Side-chain replacements in a minibinder against an RNA polymerase sigma factor

The target was an RNA polymerase sigma factor from Bacillota, possibly a single domain of it.

Target sequence: MKDLEEFYNAHYKGLYAYCVTLTRNRADAEDLAAETMYRAIRHADKFRGDCKVGTWLCSIARNLFLTQEKKRRRPPPLPEPPEELFLNSDKEDVKEILLSMNALEEPYRGVFLLRTVGGAEYGEIAKIYQKSESWARVAYHRARLKIIEKMEESRHE

Starting binder: MPSLSERLAQYRAERQAIREEIARARRAARRDPDALDPYIKALWALYVLDMELYDLYYDPDVSDADREEIASILRQ

Co-folded model of the target and the binder:
């Protein structure tokens, strides 16, 4: 009981944030995060400790999402902030990073999110993708360049 | 168990800290491309926190006074 509550409190926010980037919909992200947590708890003995728990959770969520996404022809729309939220430079930058990450293709999106949101080390990312650590570094670098390019385009508009 | 008012005070403080980090990281990223990652992470933290506040704002069990406090936080 106490260990499960601590596990949930320690990891849910990071997992949910990752799920929002996958589903682009808050209700779907809540469902995906809940299913991910359920599967992680049921299969805790399969966690080998070769990556952070947060990274492992994100990999479960990604696999679940990809299985579900095969039924869709286009990505869901971006979550919209409430209309009464006041527009300021931080909100515009949040919108641009959301759009930039949504435009990123796999594997760059997954690697980027695991690194920046999930806090995964390159070695951990490599194990998840069954690739080398150098592959993970290159993939992350390319993802960063794509994000920078997209954000530069948006700022000049 | 903290009251919603106590949680909202924590949200307000956390949101302000995130906004300060965004400003700091934005300046650093203009001078050093390697500082972009903290900037993106801070922007994402703001998005997640604001989505949590949005969900609370529309929760029918939240009092009108707390709802007004949530709106105040979001306007910062």
């Amino acid at each position: 009981m106490k260990d499960l509550e601590e596990f949930y409190n320690a990891h849910y926010k990071g997992l949910y944030a990752y799920c929002v980037t996958l589903t682009r919909n808050r209700a779907d992200a809540e469902d995906l995060a809940a299913e991910t947590m359920y599967r992680a708890i049921r299969h805790a003995d399969k966690f080998r400790g070769d990556c952070k728990v947060g990274t492992w959770l994100c990999s479960i969520a990604r696999n679940l999402f990809l299985t579900q996404e095969k039924k869709r022809r286009r990505p869901p729309p971006l979550p919209e902030p409430p209309e009464e939220l006041f527009l300021n430079s931080d909100k515009e930058d949040v919108k641009e990073i959301l759009l930039s990450m949504n435009a990123l293709e796999e594997p760059y999106r997954g690697v980027f999110l695991l690194r920046t949101v999930g806090g995964a080390e390159y070695g951990e990312i490599a194990k998840i993708y069954q690739k080398s650590e150098s592959w993970a570094r290159v993939a992350y670098h390319r993802a960063r360049l794509k994000i920078i390019e997209k954000m530069e385009e948006s700022r000049h508009e | 168990m903290p009251s919603l008012s106590e949680r909202l005070a924590q949200y307000r403080a956390e949101r302000q800290a995130i906004r300060e980090e965004i400003a700091r990281a934005r300046r650093a990223a203009r001078r050093d491309p390697d500082a972009l990652d903290p900037y993106i992470k801070a922007l994402w933290a703001l998005y997640v926190l604001d989505m949590e506040l949005y969900d609370l704002y529309y929760d029918p069990d939240v009092s009108d006074a707390d709802r007004e406090e949530i709106a105040s936080i979001l306007r910062q």

All structures and binding effects described here, however plausible, are predictions rather than measurements.

The first mutant combined R19K, D37P and I40V, and the predicted effect on binding was neutral. In the parent, Arg19 formed a salt bridge with target Asp90, Asp37 engaged target Tyr140 and Arg144, and Ile40 lay against target Ile97 and Phe112. Lysine retains the charge and valine the hydrophobicity, but the mutant could not be placed reliably on the target. The parent was kept.

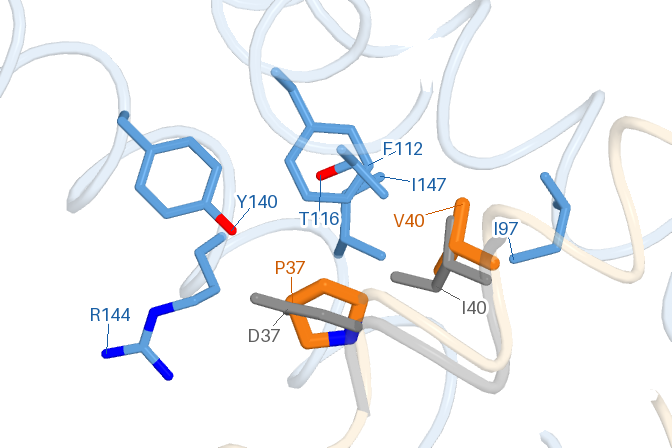
I40V and D37P near target Ile97, Phe112, Tyr140 and Arg144, with old side chains gray, new ones orange and target residues blue. In every panel, a dashed line is a polar contact in that particular model; the text counts only contacts that most of the models share.

In the R26M/E52D mutant, the modelled interaction was weakened. The binder's Arg26, in helix 1, had formed salt bridges with target Asp90 and Asp93, whereas its Glu52 only grazed target Lys13. Losing a positive charge beside two carboxylates was a plausible cause, although the mutant's position was uncertain.

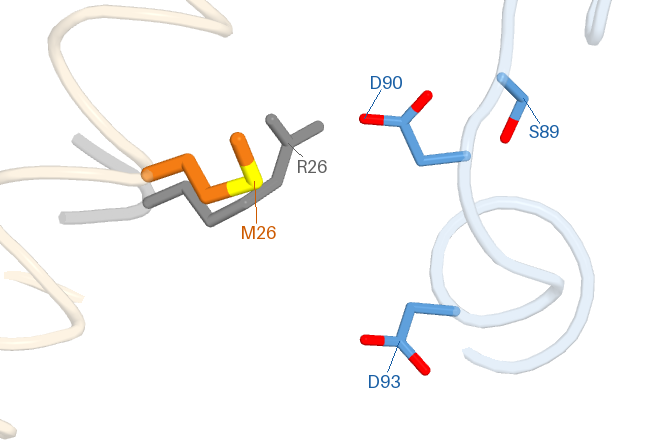
R26M with target Ser89, Asp90 and Asp93.

E14D, R19G and L46R together were predicted to impair binding. The binder's Glu14 had only a marginal contact with target Lys13, as did its Leu46 with target Asp90 and Val94. Glycine at position 19 cannot pair with Asp90 and tends to destabilize helices, but no dependable complex emerged to test that explanation.

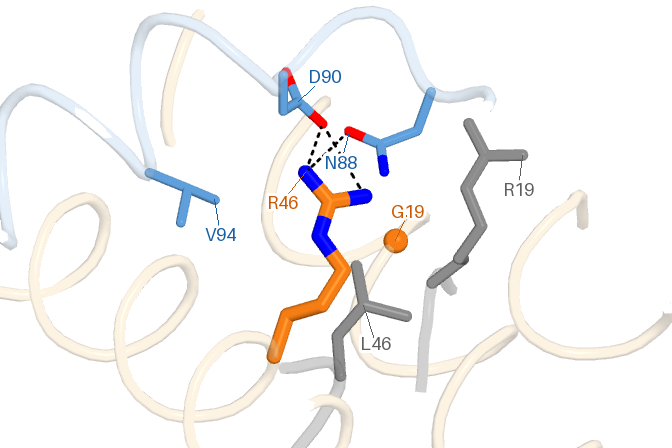
L46R and R19G with target Asn88, Asp90 and Val94.

In the presence of E14R and L43N, computed binding was diminished. The binder's Leu43, in helix 2, had rested on target Asp93, Val94 and Ile97, a partly hydrophobic surface ill suited to a polar amide. Arginine at position 14 might also have repelled target Lys13. The new contacts remained unresolved.

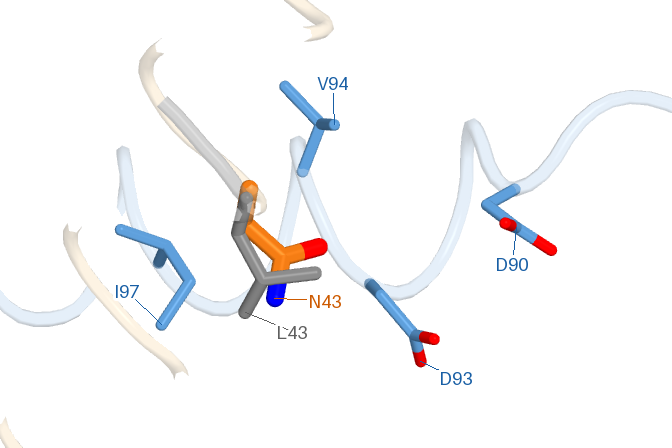
L43N with target Asp90, Asp93, Val94 and Ile97.

Introduced together, E14N and I40A were a predicted setback. Alanine offers much less surface to target Ile97 and Phe112 than the binder's Ile40 did. Since a mutant with valine there had matched the parent, some minimum bulk may have been needed, though the model was unreliable and Glu14 had also changed.

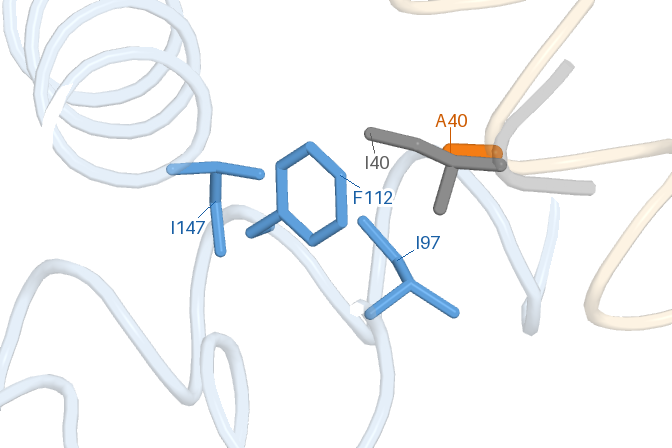
I40A with target Ile97, Phe112 and Ile147.

With E52Q and D55F, predicted recognition of the target about equalled that of the parent, which was retained. The binder's Asp55 had paired with target Arg26 while lying near the like charge of target Glu30. Removing an attraction and a repulsion together may have balanced out, but the arrangement of the mutant complex was in doubt.

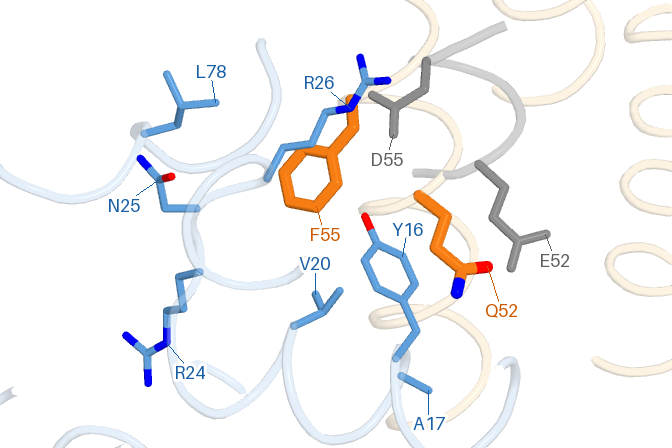
D55F and E52Q with target Tyr16, Ala17, Val20 and Arg26.

The computed effect of Y39F, Y47N and D50H was detrimental. Phenylalanine lacks the hydroxyl with which the binder's Tyr39 could hydrogen-bond to target Asp93, and asparagine lacks the ring that its Tyr47 laid against target Val94 and Leu98. Binder Asp50 had scarcely reached target Lys91. Without a trustworthy complex, these losses could only be inferred.

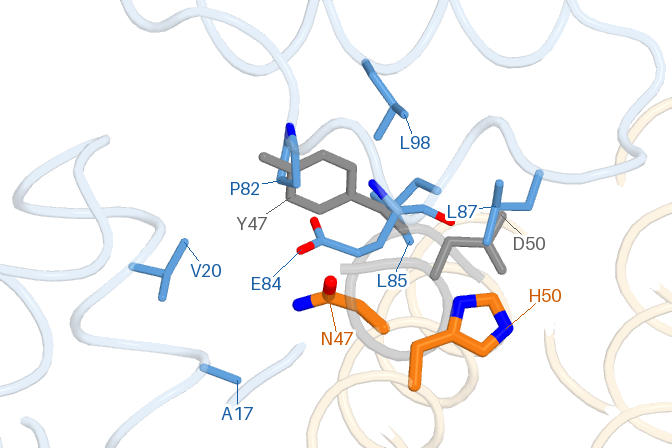
Y47N and D50H with target Val20, Pro82, Leu85 and Leu98.

In the L43R/Y54V/D55N mutant, the predicted interaction was weaker. The binder's Tyr54 had touched target Arg26 and Pro82, and its Asp55 had paired with the same arginine. No clear binding mode was found, but a charge in place of Leu43, beside target Val94 and Ile97, was a likely liability.

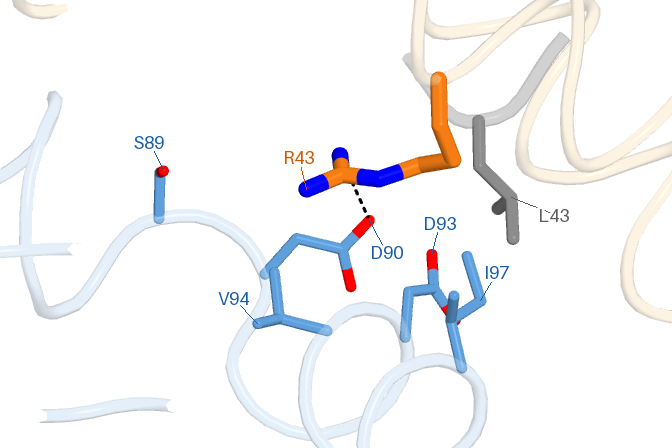
L43R with target Asp90, Asp93, Val94 and Ile97.

D37R with Y47A appeared to impair modelled binding. Arginine at binder position 37 would face target Arg144, exchanging attraction for repulsion, while alanine at 47 would give up ring packing on target Val94 and Leu98. Either could have contributed, and the mutant's placement was unsettled.

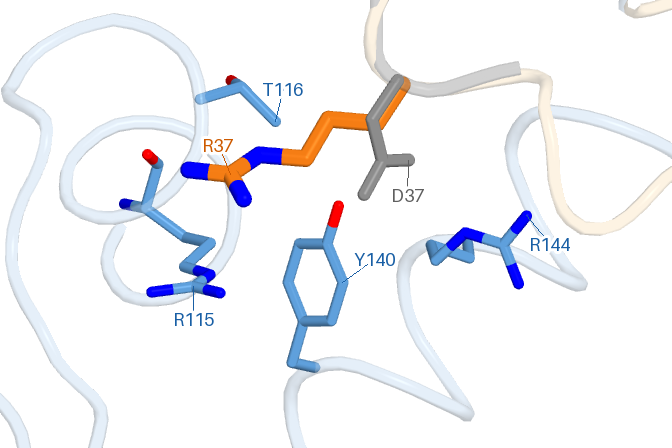
D37R, superimposed on the parent's position, with target Arg115, Thr116, Tyr140 and Arg144.

With L43R and Y47F present, predicted binding was again diminished, and no firm geometry was obtained. Phenylalanine preserved a ring for target Val94 and Leu98, so suspicion fell more on the charge at binder position 43, although the missing tyrosine hydroxyl could also have mattered. The starting design remained the parent.

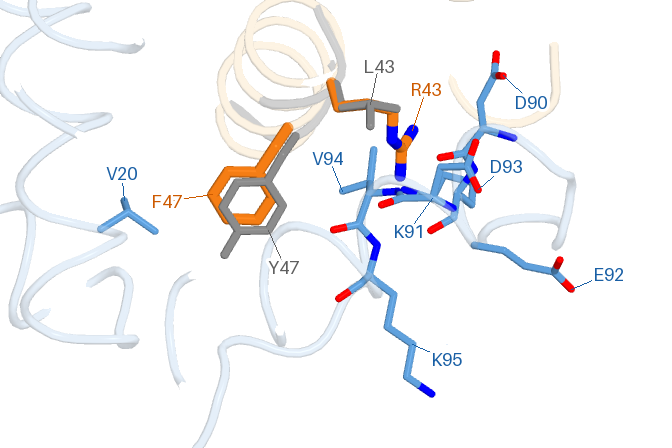
L43R and Y47F, superimposed on the parent's position, with target Val20, Asp90, Asp93 and Val94.

Introduced into helix 2, Y39W and W44L were a large predicted improvement. The binder's Trp39 gave up the tyrosine's hydrogen bond to target Asp93 but still lay against that residue and also reached target Met151. Its Leu44 kept the contacts with target Met101 and Val117, exchanging Thr21 and Leu98 for Ile97. A broader ring at one site and a compact side chain at the other may have seated the helix better, though their contributions were not separated. Binder Leu74 also gained a backbone hydrogen bond to target Lys91. This mutant became the parent.

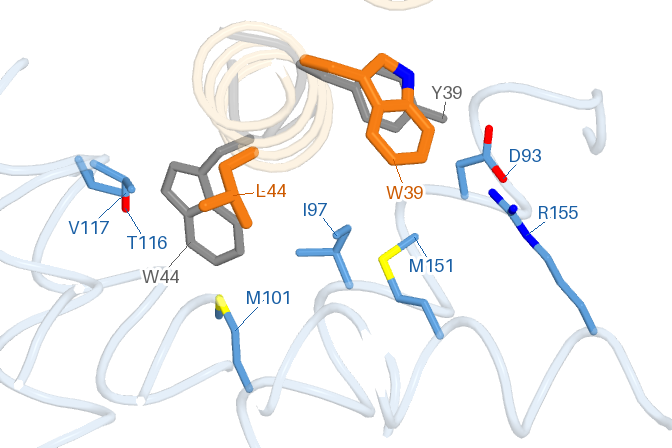
W44L and Y39W with target Asp93, Ile97, Met101, Val117 and Met151.

With D37Q and L46I, computed recognition was far poorer than in the parent. The binder's Gln37 lay against target Thr116, without the aspartate's hydrogen bond to Tyr140 or salt bridge to Arg144. Its Ile46, branched near the backbone, only brushed target Val94, on which leucine now rested. Binder Leu44 also left target Ile97, and binder Arg30 approached the like charge of target Arg155, suggesting a wider disturbance.

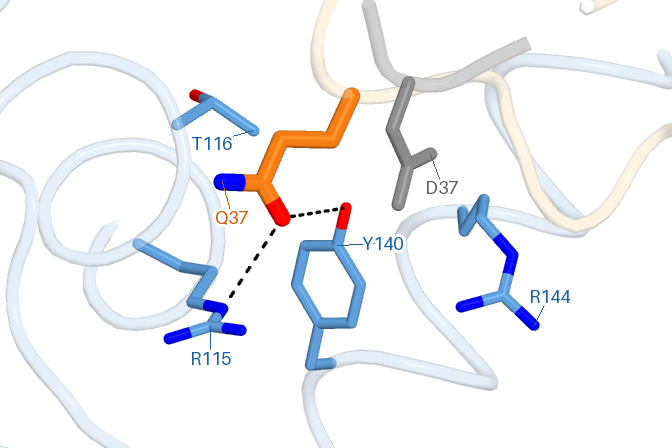
D37Q with target Arg115, Thr116, Tyr140 and Arg144.

The predicted effect of R15L and D55S was favorable. The binder's Arg15 had been close to target Lys91, and its Asp55 close to target Glu30. Leu15 made no lasting contact and Ser55 only skimmed target Arg26, while binder Leu46 gained contact with target Asp90. Relief of like-charge repulsion may have outweighed the lost salt bridge to Arg26, although earlier mutants lacking Asp55 had shown no gain. Both replacements were carried forward.

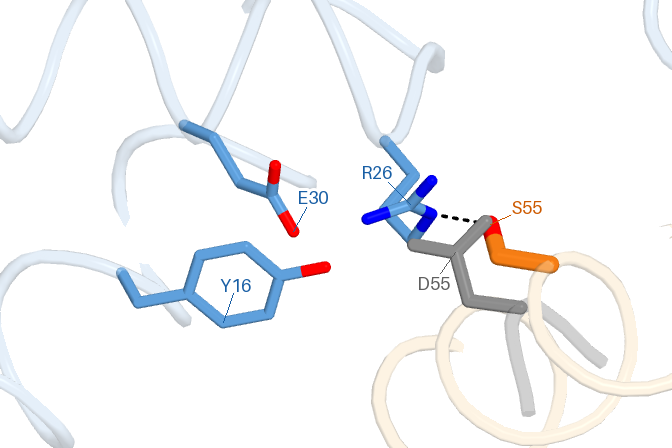
D55S with target Tyr16, Arg26 and Glu30.

In the W39Y/K41N/M51L mutant, the modelled interaction was greatly weakened. The binder's Tyr39 recovered its hydrogen bond to target Asp93 but lost Met151, and its Asn41 hardly reached target Thr116, against which lysine had lain. Its Leu51 touched only target Asn25, whereas the flexible methionine had also covered Val20 and Arg26. Packing thus receded at every changed site, and the hydrogen bond apparently did not compensate.

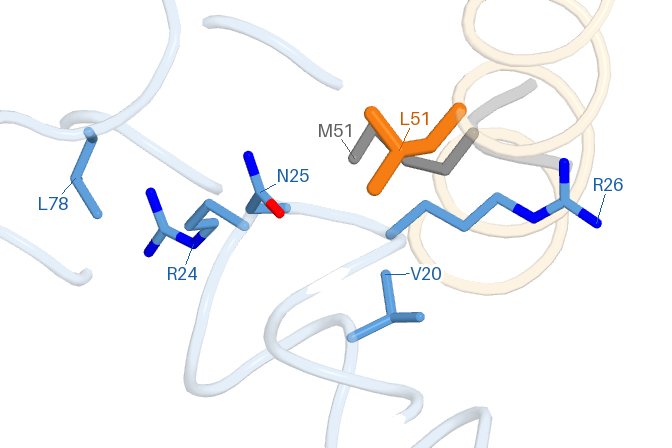
M51L with target Val20, Arg24, Asn25 and Arg26.

D37M and Y54E appeared to have little effect on predicted binding, and the parent stood. The binder's Met37 traded polar bonds for packing on target Phe112 and Arg144. Its Glu54 grazed target Arg26, where tyrosine had made no steady contact in this parent. Binder Ile40 and Leu44 lost target Phe112 and Val117, respectively. The Asp37 salt bridge therefore seemed dispensable here, and its loss alone may not explain the D37Q/L46I result.

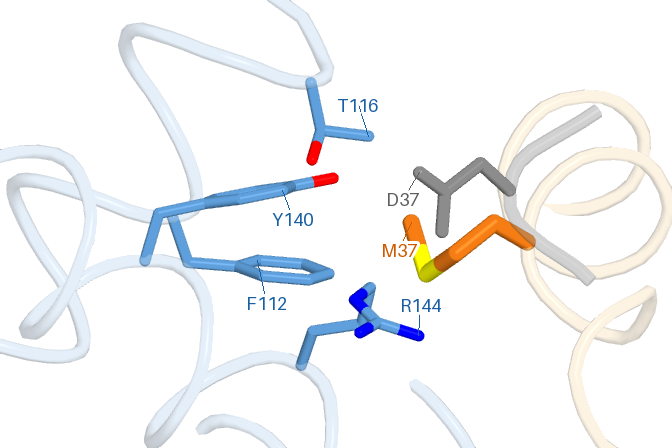
D37M with target Phe112, Thr116, Tyr140 and Arg144.

In the presence of K41L and L74Y, computed binding fell sharply. The binder's Leu41 made only glancing contact with target Thr116. In helix 3, its Tyr74 lay on target Leu85, abandoning the leucine's packing on Phe86 and backbone hydrogen bond to Lys91. Binder Gln76 also lost its backbone hydrogen bond to target Asn88, so the bulkier ring may have displaced the binder's C-terminus.

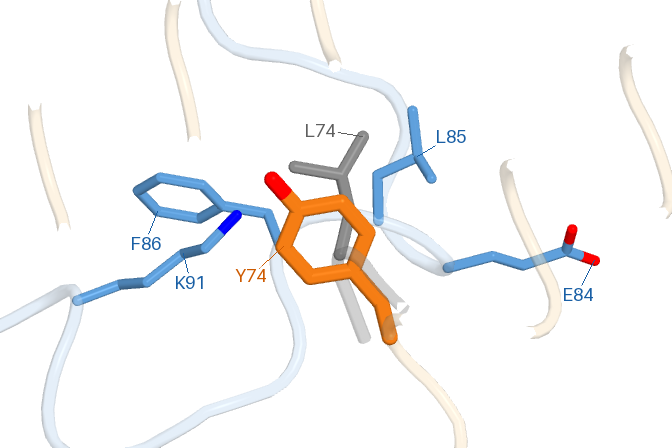
L74Y with target Glu84, Leu85, Phe86 and Lys91.

Introduced near the binder's N-terminus, P2L, L8I and Y11K were a predicted improvement and were adopted. Positions 2 and 8 had no steady target contact before or after, and Lys11 came near the like charge of target Lys13, so local contacts did not explain the gain. The benefit may have been indirect: binder Tyr47 gained a hydrogen bond to the backbone of target Glu80, and binder Tyr54 and Tyr58 settled against target Glu83.

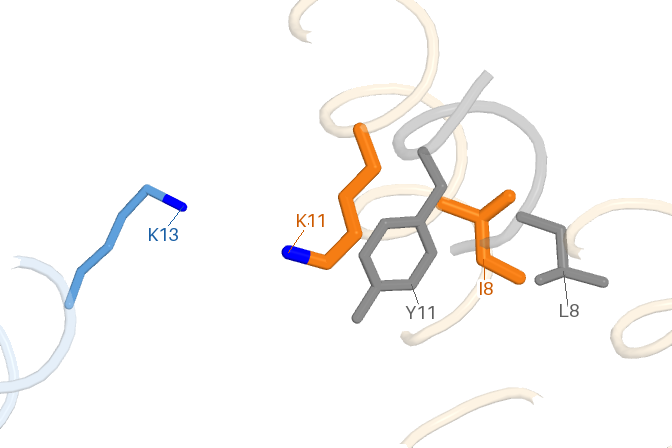
Y11K and L8I with target Lys13.

That mutant was the best overall. It carried P2L, L8I, Y11K, R15L, Y39W, W44L and D55S, had a confidently modelled interface, and was predicted to bind far better than the starting design.

Final binder: MLSLSERIAQKRAELQAIREEIARARRAARRDPDALDPWIKALLALYVLDMELYSLYYDPDVSDADREEIASILRQ

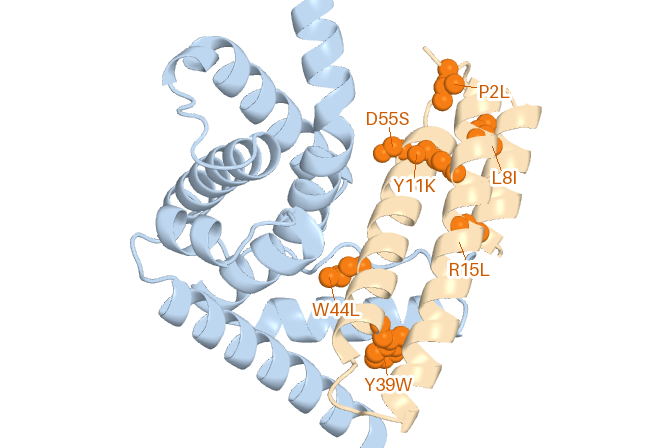
The final complex, with the target pale blue, the binder pale orange and side chains differing from the start as orange spheres.

For this target, the predictions favored a largely hydrophobic face on binder helix 2. Aliphatic side chains at 40, 43, 44 and 46 covered target Val94, Ile97, Met101, Phe112 and Val117. Tryptophan at 39 reached target Met151, methionine at 51 covered target Val20 and Arg26, and tyrosine at 47 combined packing with hydrogen bonds to the target backbone. In helix 3, leucine at 74 suited target Phe86.

Around that face, the favored design matched charges: binder Arg26 to target Asp90 and Asp93, binder Glu14 and Glu52 to target Lys13, and binder Asp50 to target Lys91. Position 37 accepted aspartate or methionine beside target Arg144, and a small neutral serine at 55 hydrogen-bonded to target Glu30. Because replacements always came in groups, these preferences were inferences. The predictions argued against polar or charged residues at 43, alanine at 40, arginine or glutamine at 37, a ring at 74, and giving up Arg26, Lys41 or Tyr47 in the binder.